Student: The target is a SpoVT-AbrB domain-containing protein from Bacillaceae: MWEKYKCKDFSKTGNVTLPNQWRKQFGLVPGRQAEICYDEEAIVIKKPEQNSTNNKRYISEKGAIHIPKEIRDISGIQPHQEFCLFVDEQDKCFILKVV

The starting nanobody is: QVKLEESGGGLVQAGGSLRLSCAASGRTYSILAMGWFRQTPGKERELVAAINLRRGKTHYADSVKGRFTISRDNAKSTVYLQMNSLKPEDTAVYYCAALVAGASSPYWGPGTQVTVSS

Here is the predicted structure of the unmutated complex.
Amino acid sequence: MWEKYKCKDFSKTGNVTLPNQWRKQFGLVPGRQAEICYDEEAIVIKKPEQNSTNNKRYISEKGAIHIPKEIRDISGIQPHQEFCLFVDEQDKCFILKVV
Amino acid sequence: QVKLEESGGGLVQAGGSLRLSCAASGRTYSILAMGWFRQTPGKERELVAAINLRRGKTHYADSVKGRFTISRDNAKSTVYLQMNSLKPEDTAVYYCAALVAGASSPYWGPGTQVTVSS
């Protein structure tokens, strides 16, 4: 079950700042990698699974990650488009969904 | 695993039309979205059109809006790109792409050449 955290416009660079409140709990702290994939018409950001071939991105010192362009393109996410960030504490992931 | 096969490419005069087809096979029940990308030599691959297979929602690159239409077949797992009012600038290799649940990168077809002569 997803709980809405915040909605905002998507940046031109594809960078998304992760809410600080859950980073340690999810293993998604600066300097670590996050796994990014598309699932159920949302972009899911989670701790990488062992042996995964999915895209992995380093989390910046400010807690931001880059969403790959091909995922944004197929999903219809454009610069300045509004999206909502959700938190799934059960599955320990962040979810981006276009509103 | 998903396999994509494009068809319908070829040579056409400016102002003409082509219809591309992309048939998906394999674990097609897990495909969430499909789209068309194109690439010219020396440039990055660019989105042309994409469609959400469950809701049917479409989106297009600005350069093709009003001229190209993406659609899906009711028999499912096949998408089409109707290309009207073709211009020499549309000349490219067109690739079909499918975004599968749980994957972070698309599956790609081998591509089909579209050449628009002036």

Tutor: The structures and outcomes here are all predictions, with no affinity measurements behind them.

Student: Numbering each chain sequentially, the first mutation is A103K in the binder's CDR3. The alanine shares a backbone hydrogen bond with target Y38. What happens?

Tutor: The mutant ranks about the same, so the starting sequence remains the working design. Lysine keeps that bond, presumably because it needs only main-chain atoms.

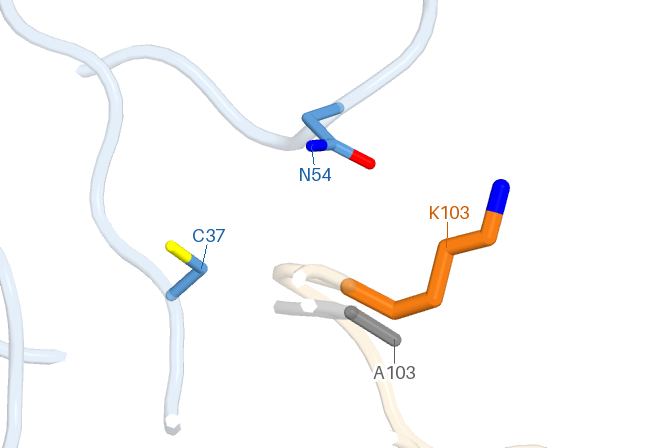
A103K near target C37 and N54, with the old side chain gray, the new one orange and target residues blue. Here and below, any dashes link polar atoms that lie close in one sampled model; a bond that most other predictions lack is treated as absent in the text.

Student: In CDR2, R55 forms a salt bridge with target E41. What about R55K?

Tutor: Predicted binding is essentially unchanged, and arginine stays. Lysine keeps the bridge and rests against E41, while binder R54 pairs with target E40. Either positive side chain seems to serve.

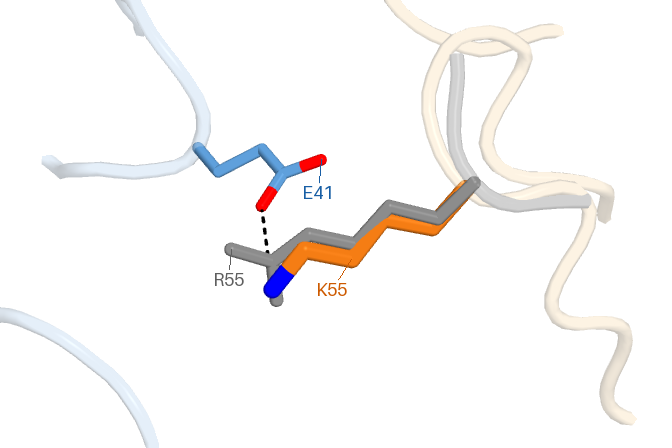
R55K beside target E41.

Student: Suppose R55Y replaces that arginine, and L99R replaces a CDR3 leucine lying against target Y38 and I74?

Tutor: That mutant ranks far worse, and the model cannot place it reliably. Losing a salt bridge and pushing a charge into a hydrophobic contact could both hurt, but their effects cannot be separated.

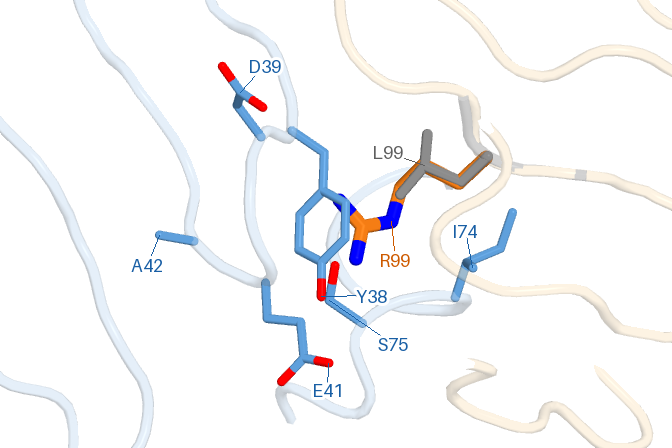
L99R, laid onto the earlier design's pose, near target Y38, I74 and S75.

Student: And A103T with P106Y? A103 has its backbone bond to target Y38, and P106, also in CDR3, leans on target E70.

Tutor: By the model, this one is far less likely to bind. No dependable structure emerges, so strain from the branched threonine or crowding by tyrosine is only a guess.

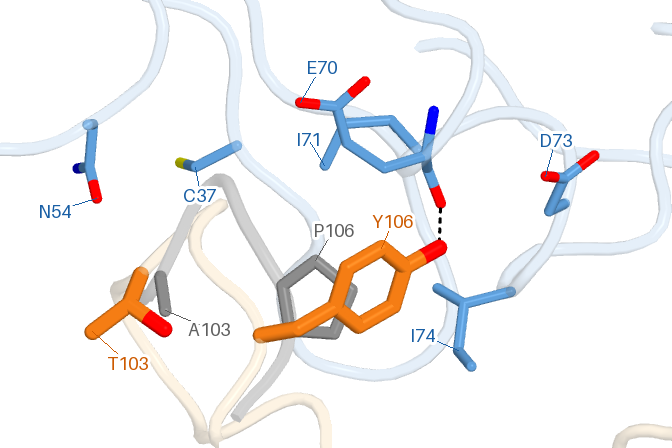
P106Y and A103T with target C37, N54, E70 and I74.

Student: S105 in CDR3 only grazes target N55 and E70. How does S105K fare?

Tutor: It ranks level with the working design and is not kept. Lysine merely brushes N55 and forms no salt bridge with E70, so its charge apparently goes unused.

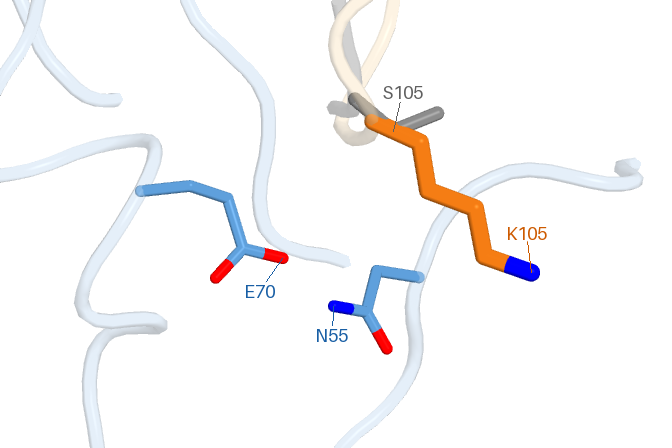
S105K near target N55 and E70.

Student: Next comes A33I with S104Y. A33 in CDR1 hardly reaches target I74. S104 in CDR3 hydrogen-bonds to the backbone of target I36 and N55, and sits against C37, N54 and N55.

Tutor: Predicted binding holds steady, and neither mutation is adopted. Isoleucine meets target Y38 and I74. Tyrosine lies against target I36, N55, R57 and P68, hydrogen-bonding to R57, and binder H59 gains contacts with target I74 and S75. These gains may just offset the serine's lost bonds.

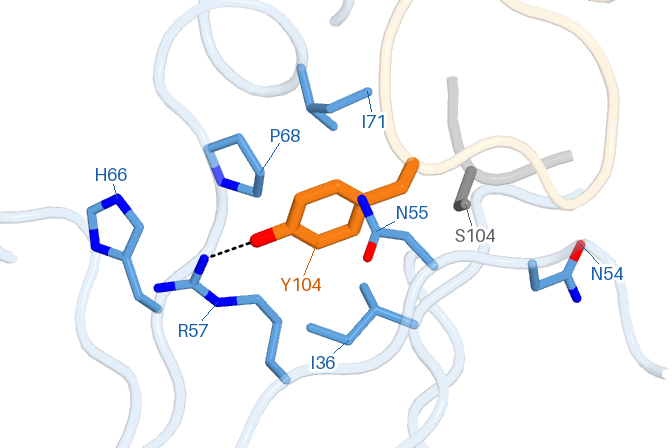
S104Y among target I36, N55, R57 and P68.

Student: What of H59N with L99I? H59 in CDR2 touches target G76, and L99 covers target Y38 and I74.

Tutor: The pair is predicted to diminish binding. Its placement is uncertain, so contacts cannot tell us whether the smaller asparagine or the differently branched isoleucine is responsible.

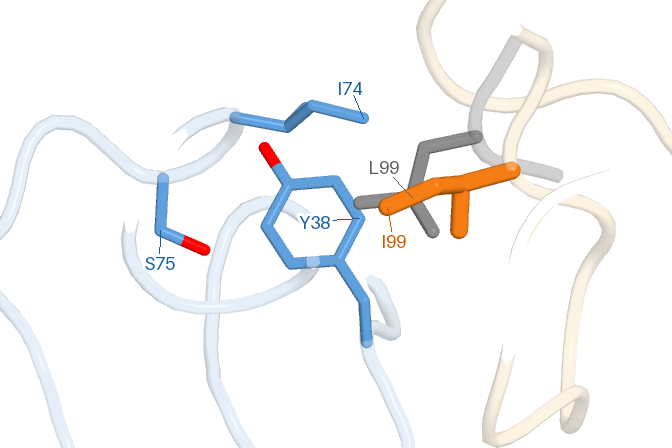
L99I near target Y38, I74 and S75.

Student: R54 in CDR2 makes only glancing contact with target E41. What does R54F do?

Tutor: It ranks worse, with no trustworthy binding pose. So faint a contact hardly explains that, though a positive charge may be useful near the acidic target residues E40 and E41.

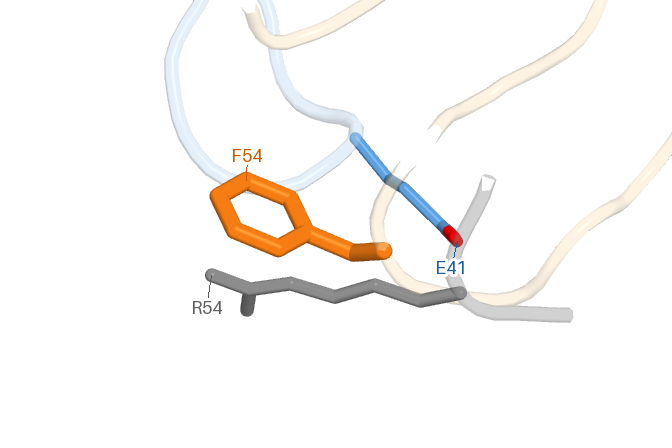
R54F beside target E41.

Student: And L99T alone, changing the leucine against target Y38 and I74?

Tutor: Predicted binding is weaker, and the model settles on no clear arrangement. Threonine is shorter and more polar, so it probably covers those hydrophobic side chains poorly. This time the loss traces to position 99 itself.

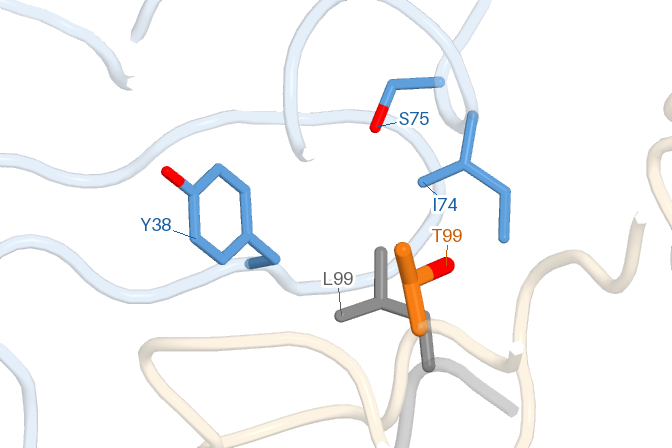
L99T near target Y38, I74 and S75.

Student: How about A50V with V100W? A50 in CDR2 rests on target I74, while V100 in CDR3 skims target Y38.

Tutor: The ranking scarcely moves, so the working design is still the original. Valine keeps the I74 contact, tryptophan still only skims Y38, and binder R54 gains a salt bridge to target E40. The extra bulk seems to find little to hold.

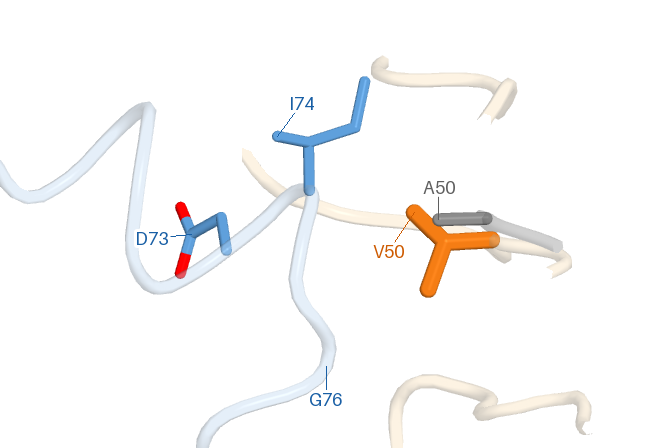
A50V near target D73, I74 and G76.

Student: What about A33F, at the alanine that hardly reaches target I74?

Tutor: The modelled interface improves, and this becomes the working design. Phenylalanine spans target Y38, I74 and S75, while binder H59 bonds to the I74 backbone and touches S75. The ring likely fills space that alanine leaves empty. Isoleucine makes similar contacts, but its pairing with S104Y prevents a clean comparison.

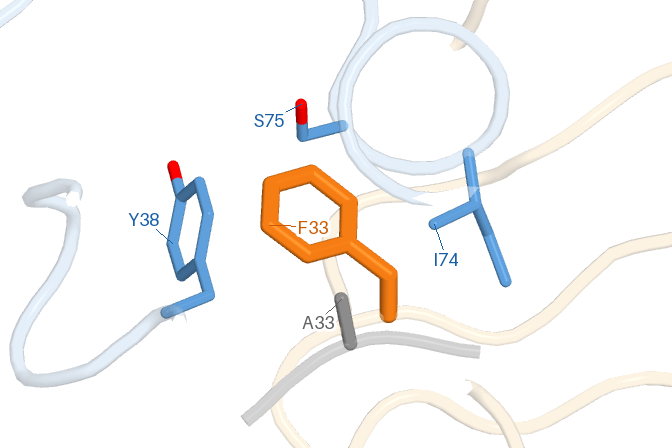
A33F with target Y38, I74 and S75.

Student: On that background, P106L replaces the proline leaning on target E70. What follows?

Tutor: It is predicted to boost binding and is carried forward. Leucine keeps E70 and reaches I71 and I74 on the same target helix, and binder W108 now meets E70. A flexible aliphatic side chain probably suits those two isoleucines.

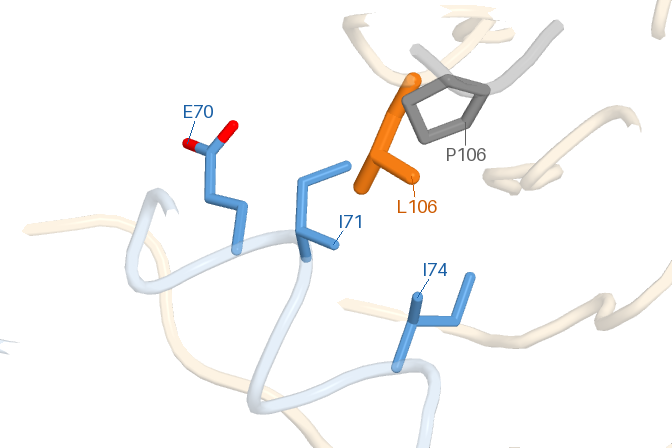
P106L with target E70, I71 and I74.

Student: L32 in CDR1 now lies against target Y38 and D39. How does L32H compare?

Tutor: It ranks worse. Histidine keeps D39 but loses Y38, although binder F33 picks up contact with that ring. The nonpolar leucine appears to be the better partner for the tyrosine.

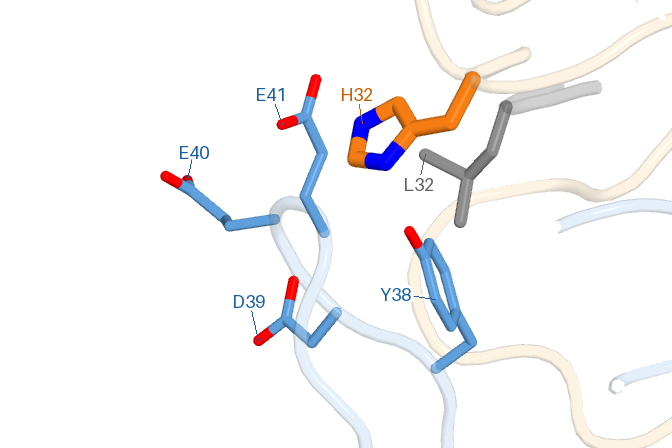
L32H near target Y38, D39, E40 and E41.

Student: Take F33V with H59W. In the working design, F33 contacts target I74 and S75. H59 hydrogen-bonds to the backbone of target D73, I74 and G76, and touches S75 and G76.

Tutor: The modelled interface deteriorates. Valine reaches only I74. Tryptophan adds packing against I74 but loses the bond to G76, and binder L99 slips off target I71. Either the smaller side chain at 33 or the larger one at 59 could be responsible.

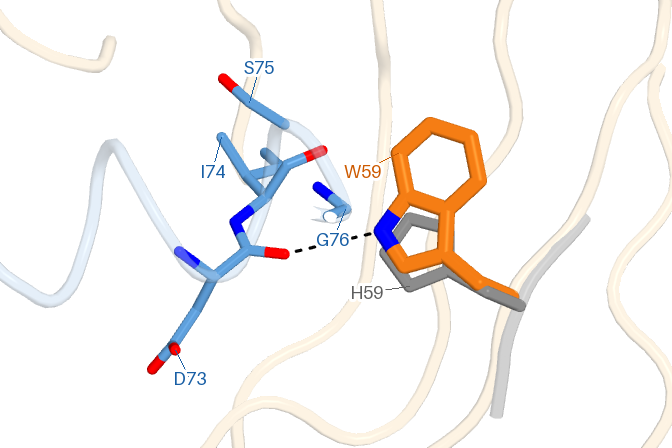
H59W beside target D73, I74, S75 and G76.

Student: What about A97Y with G102Y, both in CDR3? A97 just brushes target I74, while the G102 backbone bonds to target N54 and the Y38 backbone.

Tutor: Predicted binding is much weaker, and no reliable complex results. Glycine may allow a close approach that tyrosine blocks, or position 97 may lack room for a ring.

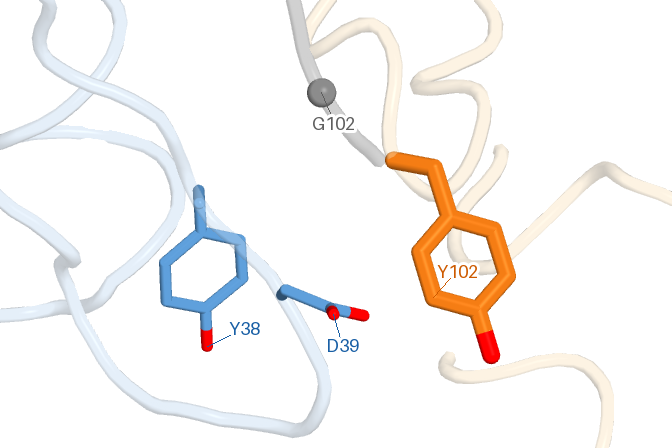
G102Y near target Y38 and D39.

Student: And L99G with S104G? L99 contacts target Y38, I71 and I74, and S104 touches target N55 and bonds to its backbone.

Tutor: The model rates this mutant less likely to bind. G99 retains only a trace of contact with I74. The G104 backbone bonds to target N54 and N55, and binder A103 and L106 gain backbone bonds, but binder H59, L106 and W108 each lose some packing. The new bonds apparently cannot replace the lost hydrophobic contact.

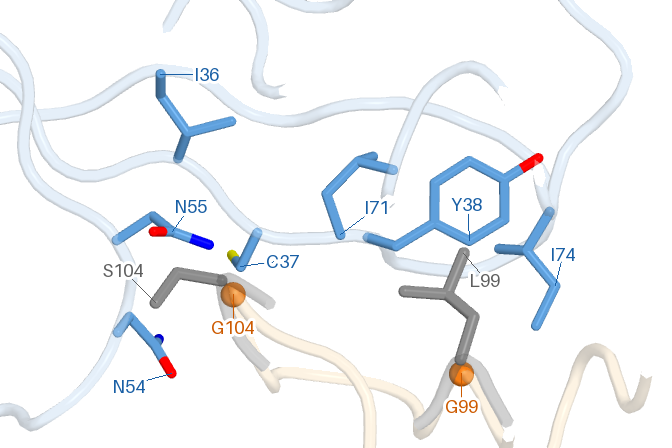
S104G and L99G with target Y38, N54, N55, I71 and I74.

Student: Next is A103R with S105Q. Here A103 only grazes target I36 and Y38, and S105 does the same with target N55 and I71.

Tutor: Predicted binding is stronger, and both join the working design. Arginine hydrogen-bonds to target T53 and N54. Glutamine bonds to the backbone of T53 and N55 and lies along N54 and N55. Binder S104 gains bonds to target I36 and N54, and binder F33 regains target Y38, though contacts with target D39, E40 and I71 are lost. Long polar side chains seem to suit this loop, but neither mutation can take the credit alone.

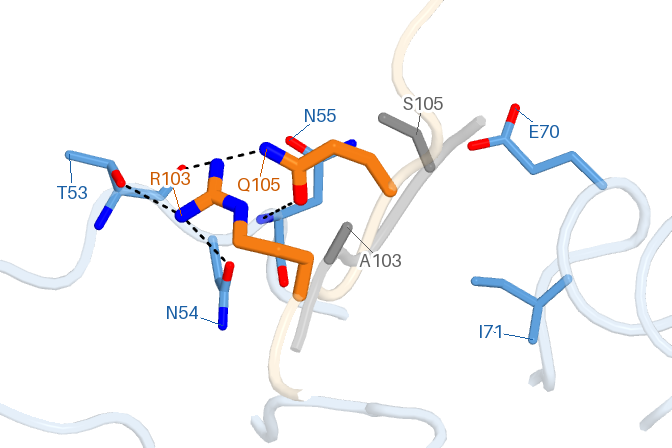
S105Q and A103R with target T53, N54 and N55.

Student: S104 now bonds to target N54 and the I36 backbone, and nestles against N54 and N55. What does S104T do?

Tutor: It ranks far worse. Threonine keeps the I36 bond, presses against target I36 and C37, and bonds to N55. However, binder Q105 loses its bonds to target T53 and N55 and its contact with N54, even as binder R54 and L106 gain contacts. The added methyl group probably shifts CDR3 enough to disrupt its neighbour.

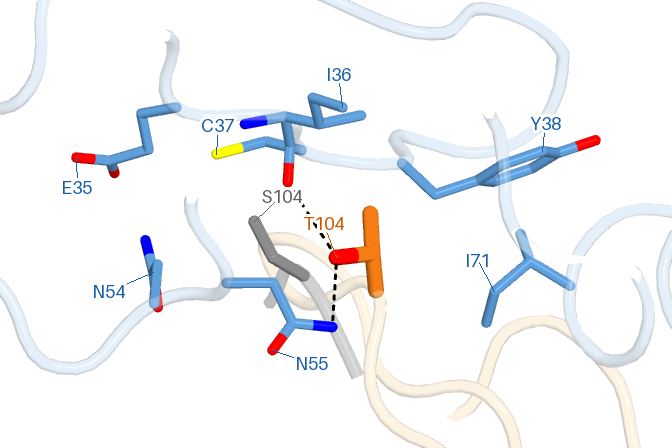
S104T among target I36, C37, N54 and N55.

Student: How about N52K with R103L? N52 in CDR2 scarcely meets target E41, and R103 hydrogen-bonds to target T53 and N54.

Tutor: The modelled interface deteriorates sharply. Lysine only skirts target E40 and E41, leucine makes faint contact with target Y38 and N54, and binder S104 loses its hold on N54 and N55. Loss of that polar network is a plausible cause, though N52K may contribute.

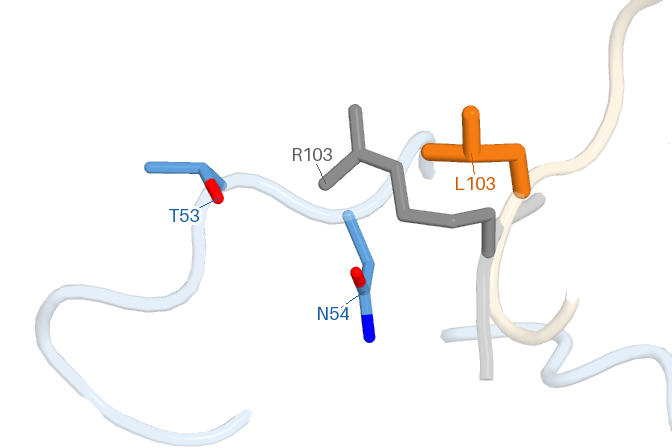
R103L near target T53 and N54.

Student: Which design comes out best overall?

Tutor: The one carrying A33F, A103R, S105Q and P106L. It ranks far better than the start and has a confidently predicted interface: QVKLEESGGGLVQAGGSLRLSCAASGRTYSILFMGWFRQTPGKERELVAAINLRRGKTHYADSVKGRFTISRDNAKSTVYLQMNSLKPEDTAVYYCAALVAGRSQLYWGPGTQVTVSS

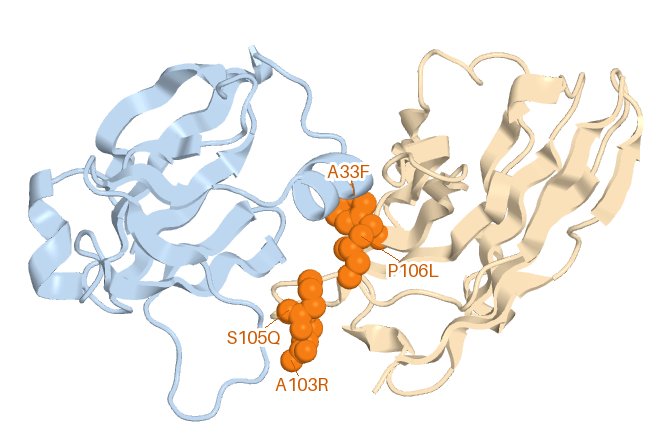
The final complex, with the target pale blue, the binder pale orange and side chains that differ from the start as orange spheres.

Student: So what does this target want from a binder?

Tutor: The predictions favor hydrophobic cover over target Y38, I71 and I74, supplied by phenylalanine at binder position 33 and leucines at 32, 99 and 106. Around that patch, binder A50 and framework residues F37 and L47 sit against the target helix, and H59 hydrogen-bonds to the backbone at its end.

Along the target loop from T53 to N55, they favor hydrogen-bonding side chains: binder R103 and Q105 together, with a small serine between them. Binder G102 pairs with the backbone of target Y38. Near target E40 and E41 they favor positive charge, with arginine at binder position 54 and arginine or lysine at 55.

They argue against a shorter, polar residue at 99, histidine at 32, phenylalanine at 54 and threonine at 104. Tyrosines at 97, 102 and 106 are also suspect, though each appears only alongside another mutation. Added bulk or charge that finds no partner on the target brings no predicted gain.